A binder for FliS, a flagellar secretion chaperone from Syntrophobacterales, has a mixed surface to deal with. The site is a largely helical stretch of hydrophobic side chains interspersed with amides and charges. Covering the greasy parts releases water, but any polar group covered along with them needs a new partner.

The target sequence: MPNPVDTYRKTGVETADPLKLVIMCYDAVIDDLRKAKEYHQEKNLEATYDRVRHAQDVITELLVALDYEKGGDIAVNLGRLYNFVLRQLIVVNSRTDPQHYETLIKLLEELKGAWEQIATQQGASLGTQNGGTIVG

The starting design, an 80-residue minibinder: MSESERRKYIRFLLNLAKAMRTLYRMMRKEEKKLIDKIENTKDPKERERLIKELIELRKDYSEDKLKEVEKKIEALERMQ

Here is the predicted structure of the unmutated complex.
């Protein structure tokens, strides 16, 4: 059976848990978009731009890390999803509709949910990590 | 591969397919907005720019791709 995390390239030095790294990237992007939405509604466009740019950087890292040979269709689909998010983030500041942020967050939460289905160990537990990110 | 591992892998593929469905549904809404905007734009240069945008959108996010994803979701749900 293919391990879905093999969709991403392995570097020369093996790191701790690549699944945890991917999930942390998704958490960072989702947090960025939630804060960008808040700043946008406050008309703080500089703070909005900063959060959107950081989200773009993280998504770009995920995109360029894709290994299409090992990942096959999964990598293709993830690449389409990441490219879609990046295109939407280019225009997000010209939109005044907070629903645009919410739709991107929903999409990213569905993707994060996919990775969480693979995560079964104590280090990837979902219960205690949610309190610090979501309510803040 | 154990049955537990197989079920987790199927659920992973299902969630990924549902994310793809969300993407294609968003693009259908964007297509409708873009068509309406083209119909209401009188400047020929702006109209041509919008039409090129529509062609690119349809190339990347066609209705057929949405139907393929919907069929994949149905198949994966049967495998659970």
């Amino acid at each position: 059976m293919p391990n879905p995390v093999d969709t991403y390239r392995k570097t020369g030095v093996e790191t701790a848990d690549p699944l945890k790294l991917v999930i942390m990237c998704y958490d960072a992007v989702i947090d960025d978009l939630r804060k960008a939405k808040e700043y946008h509604q406050e008309k703080n466009l500089e703070a909005t731009y900063d959060r959107v740019r950081h989200a773009q950087d993280v998504i770009t890292e995920l995109l360029v890390a894709l290994d299409y040979e090992k990942g096959g269709d999964i990598a293709v689909n993830l690449g389409r999803l990441y490219n879609f998010v990046l295109r939407q983030l280019i225009v997000v500041n010209s939109r005044t509709d907070p629903q645009h942020y919410e739709t991107l967050i929903k999409l990213l939460e569905e993707l994060k949910g996919a990775w969480e289905q693979i995560a079964t160990q104590q280090g990837a537990s979902l219960g205690t990590q949610n309190g610090g990110t979501i309510v803040g | 591969m154990s049955e537990s591992e197989r079920r987790k892998y199927i659920r992973f593929l299902l969630n990924l397919a549902k994310a793809m469905r969300t993407l294609y549904r968003m693009m259908r809404k964007e297509e409708k907005k873009l068509i309406d905007k083209i119909e209401n734009t009188k400047d020929p240069k702006e109209r041509e720019r919008l039409i090129k945008e529509l062609i690119e959108l349809r190339k990347d996010y066609s209705e057929d791709k949405l139907k393929e994803v919907e069929k994949k979701i149905e198949a994966l749900e049967r495998m659970q």

Every structure and binding effect here is computed, and none has been measured. Each mutant makes one edit to the template, meaning the best design so far. All the edited positions lie in the binder's first helix.

## Mutant 1: L16->F

Introduced into the starting design, L16->F produces a predicted gain in binding. Leucine rests against target I74, N77 and L78, and the larger ring keeps these neighbours while also reaching L111. That added coverage may outweigh the contacts lost nearer the binder's N-terminus, at its M1, Y9 and L13. This mutant becomes the template.

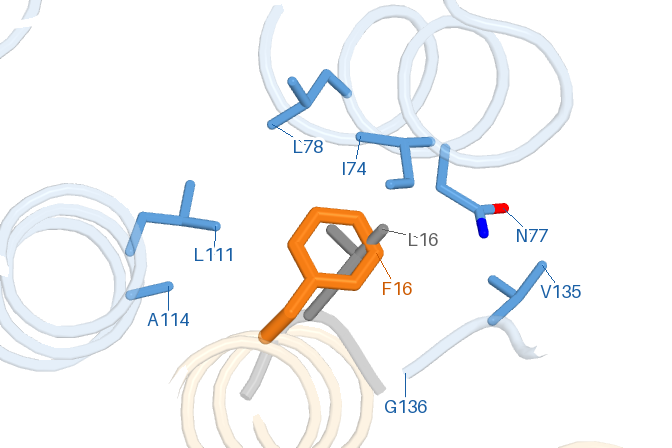
L16->F near target I74, N77, L78 and L111, with the old side chain in gray, the new one in orange and target residues in blue. Here and below, any dashes link polar atoms that lie close in one sampled model; the text counts only contacts that most of the models share.

## Mutant 2: F16->E

Should the binder carry F16->E, its affinity is expected to rise. Glutamate gives up the ring's hydrophobic contacts and hydrogen bonds to target N77. Elsewhere, binder N15 gains a hydrogen bond to the backbone of target E110, binder A19 settles against target L81 and L107, and binder K65 no longer sits near the like charge of target R80. The gain may owe as much to this reseating as to the bond with N77. E16 is carried forward.

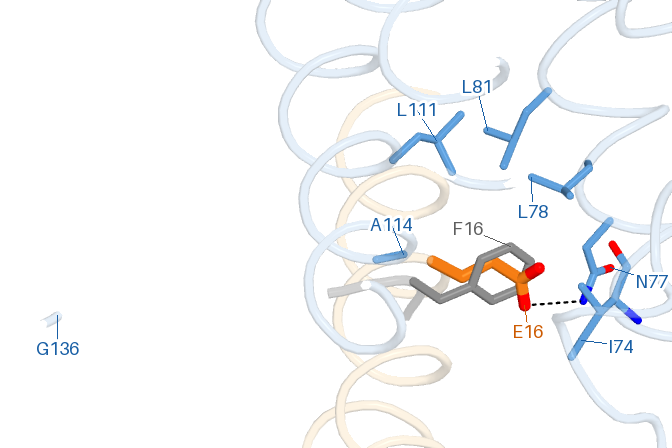
F16->E with target I74, N77, L78, L81 and L111.

## Mutant 3: L23->I

The binder with L23->I is predicted to underperform the template by a wide margin. Isoleucine keeps leucine's contacts with target L81 and F84 and even adds L107, while binder M20 loses touch with target N77. These contacts don't explain the drop, though branching next to the backbone may fit poorly here. The template keeps L23.

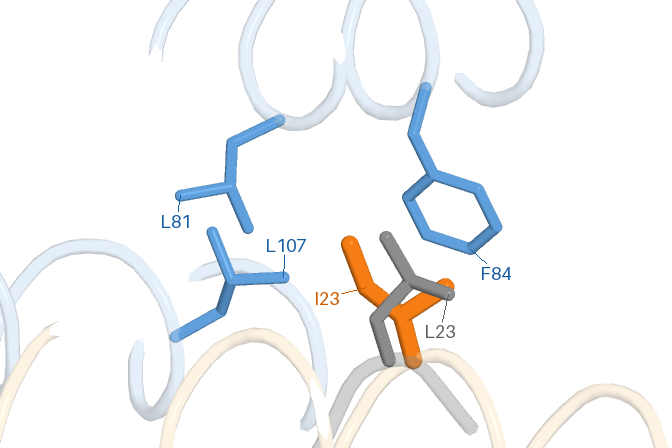
L23->I beside target L81, F84 and L107.

## Mutant 4: L13->V

Think of L13->V as a neutral edit for predicted binding. Both side chains touch target I74, so a smaller hydrophobic group seems sufficient. Binder Y9 trades target P4 for P2, and binder M20 leaves target N77, at no apparent net cost. The edit is not kept.

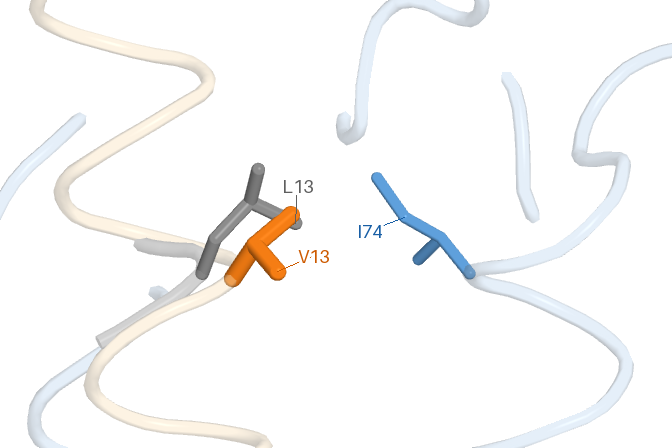
L13->V next to target I74.

## Mutant 5: N15->R

In the template, N15->R produces a large loss in computed binding. Arginine preserves asparagine's hydrogen bond to the backbone of target E110 and its contacts with G113 and A114, and adds a salt bridge to E110. However, binder A19 loses its backbone hydrogen bond to that glutamate, binder F12 loses target I118, and binder M20 loses target N77. Making room for the long side chain probably costs more than the charge pair returns, and N15 stays.

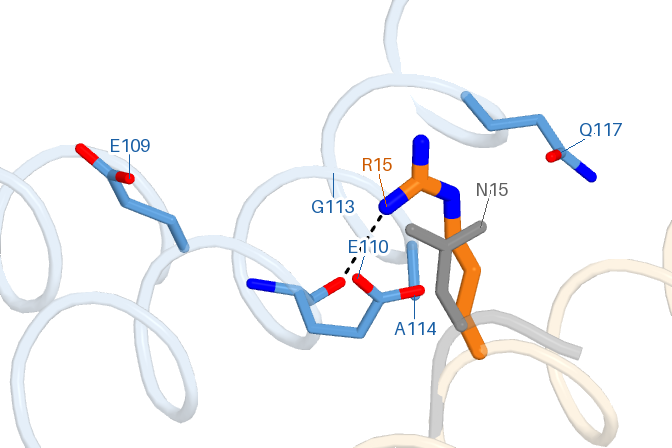
N15->R with target E110, G113 and A114.

## Mutant 6: T22->Y

Should the binder carry T22->Y, its predicted affinity falls sharply. Threonine lies against target K106 and L107 and hydrogen bonds to E110. With tyrosine, the binder cannot be placed reliably, so there are no new contacts to interpret. A plausible reading is that the ring is too bulky for a spot that suits a small hydroxyl side chain. T22 is retained.

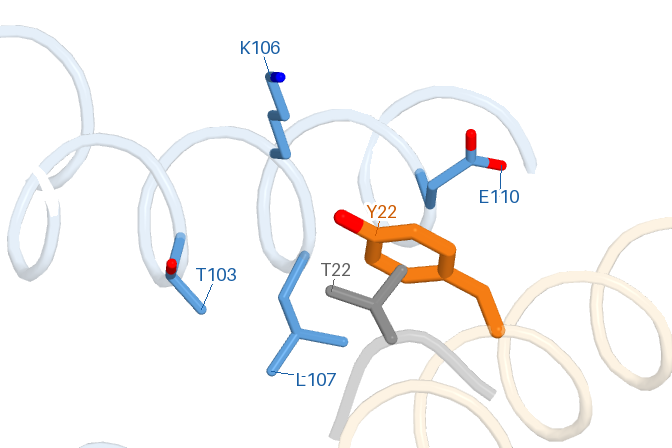
T22->Y with target T103, K106, L107 and E110.

## Mutant 7: L23->M

The binder with L23->M is predicted to outbind the template by a wide margin. Methionine touches the same target residues as leucine, L81 and F84, while binder M20 loses target N77 and binder Y61 loses its hydrogen bond to target R87. The contacts alone don't account for the gain. Given the isoleucine result, a flexible, unbranched chain may simply fit this surface best. M23 joins E16 in the template.

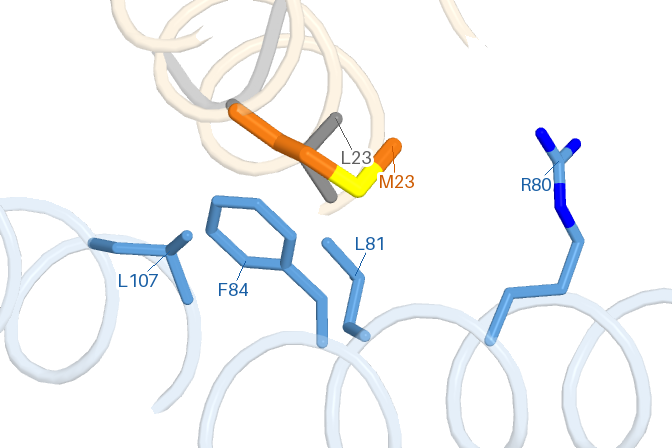
L23->M among target R80, L81, F84 and L107.

## Mutant 8: E16->D

Think of E16->D as a major downgrade to modelled binding. Aspartate keeps the charge and the hydrogen bond to target N77, but no longer nestles against that residue. Binder L13 and A19 lose target I74 and L81 respectively, although binder E30 gains a salt bridge with target R95. Making the same bond with a shorter side chain may compromise the nearby packing. E16 stays.

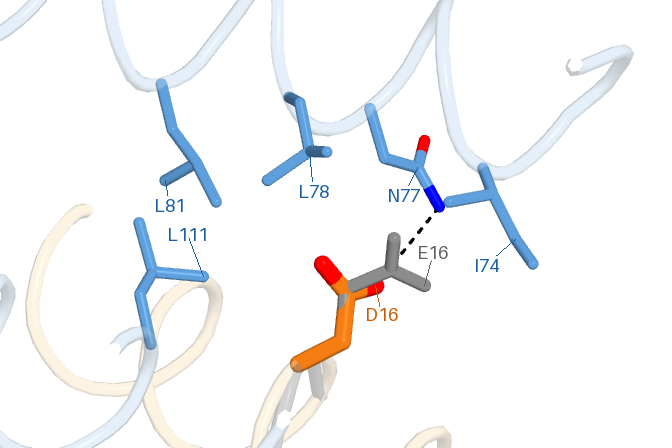
E16->D with target I74, N77 and L81.

## Mutant 9: K8->A

Introduced into the template, K8->A produces no net change in predicted binding. Lysine only grazes target Q117 and I118, and alanine touches Q121 instead. Small additions elsewhere, including binder Y9 against target I74, bring no evident benefit. The position looks peripheral, and the template keeps K8.

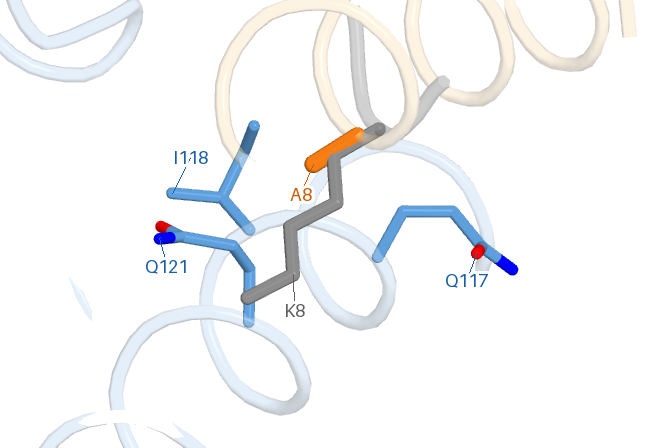
K8->A near target Q117, I118 and Q121.

## Mutant 10: M26->L

Should the binder carry M26->L, its affinity is expected to hold steady. Methionine spans target F84, Q88, H100, T103 and L104, whereas leucine reaches only F84, H100 and T103. Binder Y61 regains its hydrogen bond to target R87 as binder N15 loses its own to target E110. Either these changes balance or the retained contacts are the ones that matter. M26 remains.

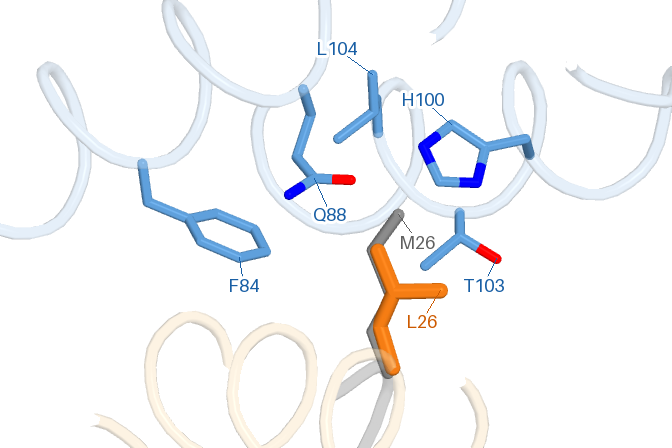
M26->L with target F84, Q88, H100, T103 and L104.

## Mutant 11: E16->K

The binder with E16->K falls far short of the template in predicted binding. The hydrogen bond to target N77 disappears, and lysine merely brushes target I74. The binder shifts, with its L13 coming off target I74 and its A19 off target L81. A positive charge may be unwelcome in the neighbourhood of target R80, though the contacts show no direct repulsion. The edit is dropped.

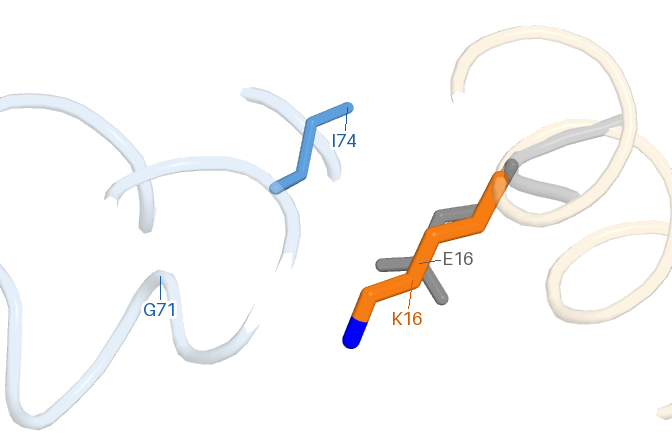
E16->K near target G71 and I74, with the old binder laid onto the new pose.

## Mutant 12: A19->L

Think of A19->L as a steep downgrade to computed binding. Alanine tucks against target L81, L107 and L111, and its backbone hydrogen bonds to E110. Leucine ends up by target I74, W115 and I118 in a shifted pose, and binder N15 loses its hold on target E110, G113 and A114. The original space apparently cannot take the extra bulk, so the helix moves. A19 is kept.

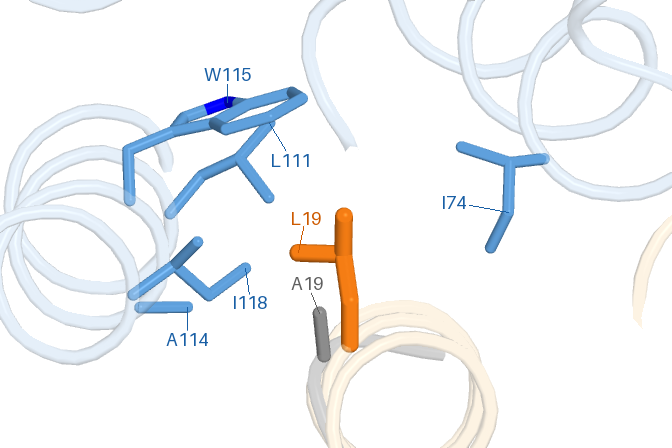
A19->L with target I74, W115 and I118, the old binder overlaid on the new pose.

## Mutant 13: R11->L

Placed in the template, R11->L leaves predicted binding about where it was. Either side chain leans on target Q117, suggesting that this contact needs no charge. New hydrogen bonds from the backbone of binder D60 to target R80, and from binder Y61 to target R87, yield no net advantage. The template is unchanged.

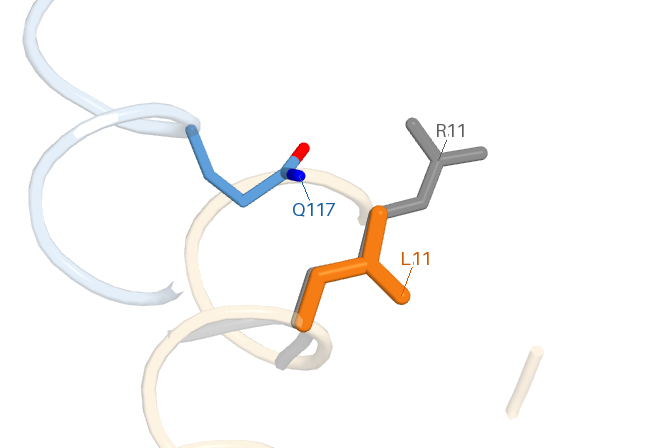
R11->L beside target Q117.

## Mutant 14: F12->R

Should the binder carry F12->R, its modelled affinity drops heavily. Phenylalanine sits in a hydrophobic cluster formed by target P4, I74, A114, W115 and I118. Arginine finds no lasting contact, and the binder adopts a different pose. The likely cause is that this cluster offers nothing to compensate a buried charge. F12 stays.

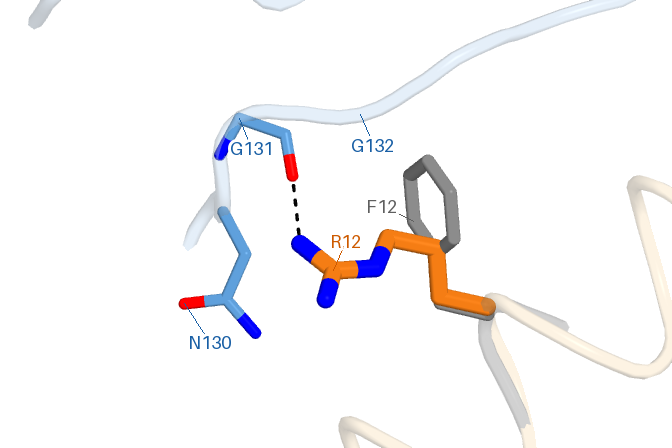
F12->R with target N130, G131 and G132, the old binder laid onto the new pose.

## Mutant 15: E16->I

The binder with E16->I is predicted to match the template. Isoleucine loses the hydrogen bond to target N77 and only skims I74, N77, L81, L111 and A114. That bond therefore seems dispensable. Light hydrophobic contact may serve equally well when the rest of the interface stays undisturbed, as it does here but not with aspartate or lysine. The template keeps E16.

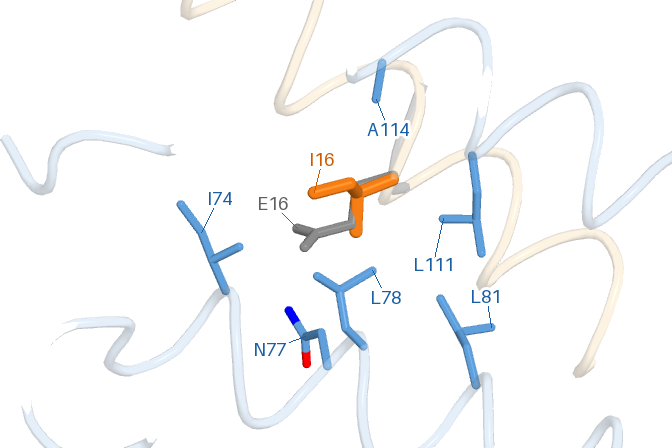
E16->I among target I74, N77, L81, L111 and A114.

## Mutant 16: Y24->D

Think of Y24->D as a severe downgrade to predicted binding. Tyrosine hydrogen bonds to target R80, while aspartate, despite its complementary charge, makes no stable contact and is probably too short. Binder N15 and E16 also lose their hydrogen bonds, and binder R25 comes near the like charge of target K106. A new bond from binder E30 to target Q88 evidently does not compensate. Y24 remains.

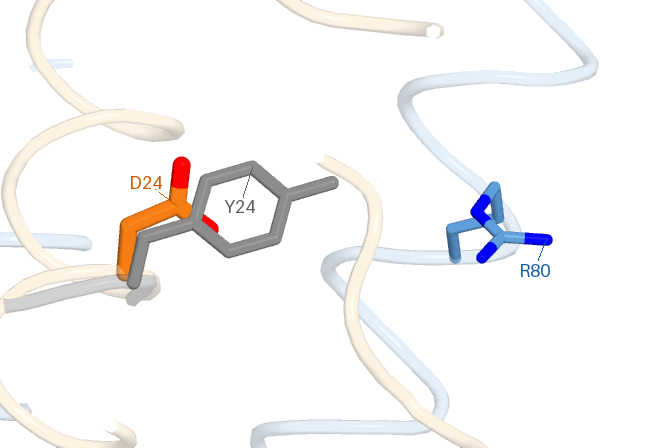
Y24->D next to target R80.

## Mutant 17: M27->Y

Introduced into the template, M27->Y produces no net change in computed binding. Both side chains rest on target F84, which seems to accept a ring or a flexible chain from this position. Binder M20 regains target N77, while binder L13, N15 and M26 each give up a contact. The edit is not carried forward.

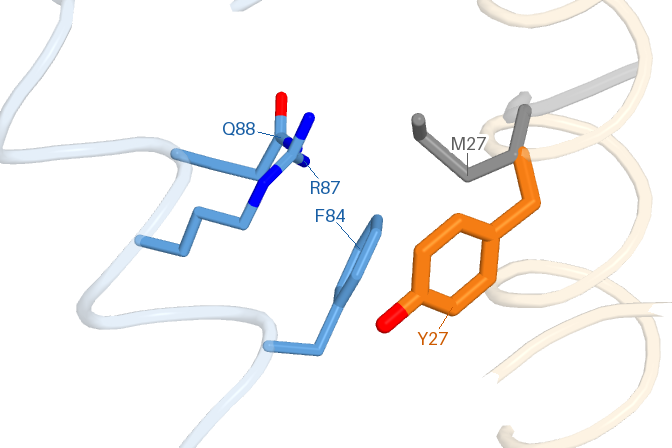
M27->Y with target F84, R87 and Q88.

## What FliS wants from a binder

The best design overall is mutant 7, which carries L16->E + L23->M relative to the start. It is predicted to bind far better than the starting design, and its interface is modelled with confidence.

Its sequence: MSESERRKYIRFLLNEAKAMRTMYRMMRKEEKKLIDKIENTKDPKERERLIKELIELRKDYSEDKLKEVEKKIEALERMQ

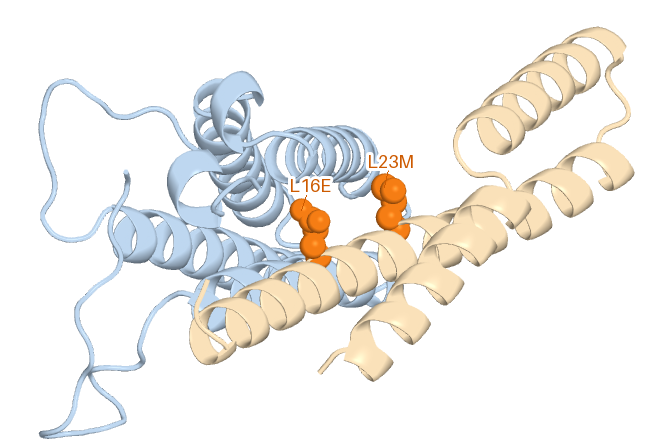
The final complex, with the target in pale blue, the binder in pale orange and the side chains changed by L16->E + L23->M as orange spheres.

The predictions favor one helix lying closely along the target, with side chains sized to their spaces. On the binder, that means an aromatic F12 in the cluster around target W115, a small A19 against the target's leucines, and a flexible M23 over target L81 and F84. Compact polar residues at binder positions 15 and 22 engage target E110, while binder Y24 has the reach to bond with target R80.

At binder position 16, the predictions favor glutamate or isoleucine, apparently for how they let the helix sit. Positions 8, 11, 13, 26 and 27 each tolerate the one substitute tried, without improving.

The edits to avoid, by these predictions, are added bulk at 15, 19 or 22, a charge in place of the ring at 12, aspartate or lysine at 16, isoleucine at 23 and a short acid at 24. An extra contact or salt bridge is worth judging by what happens to the rest of the interface.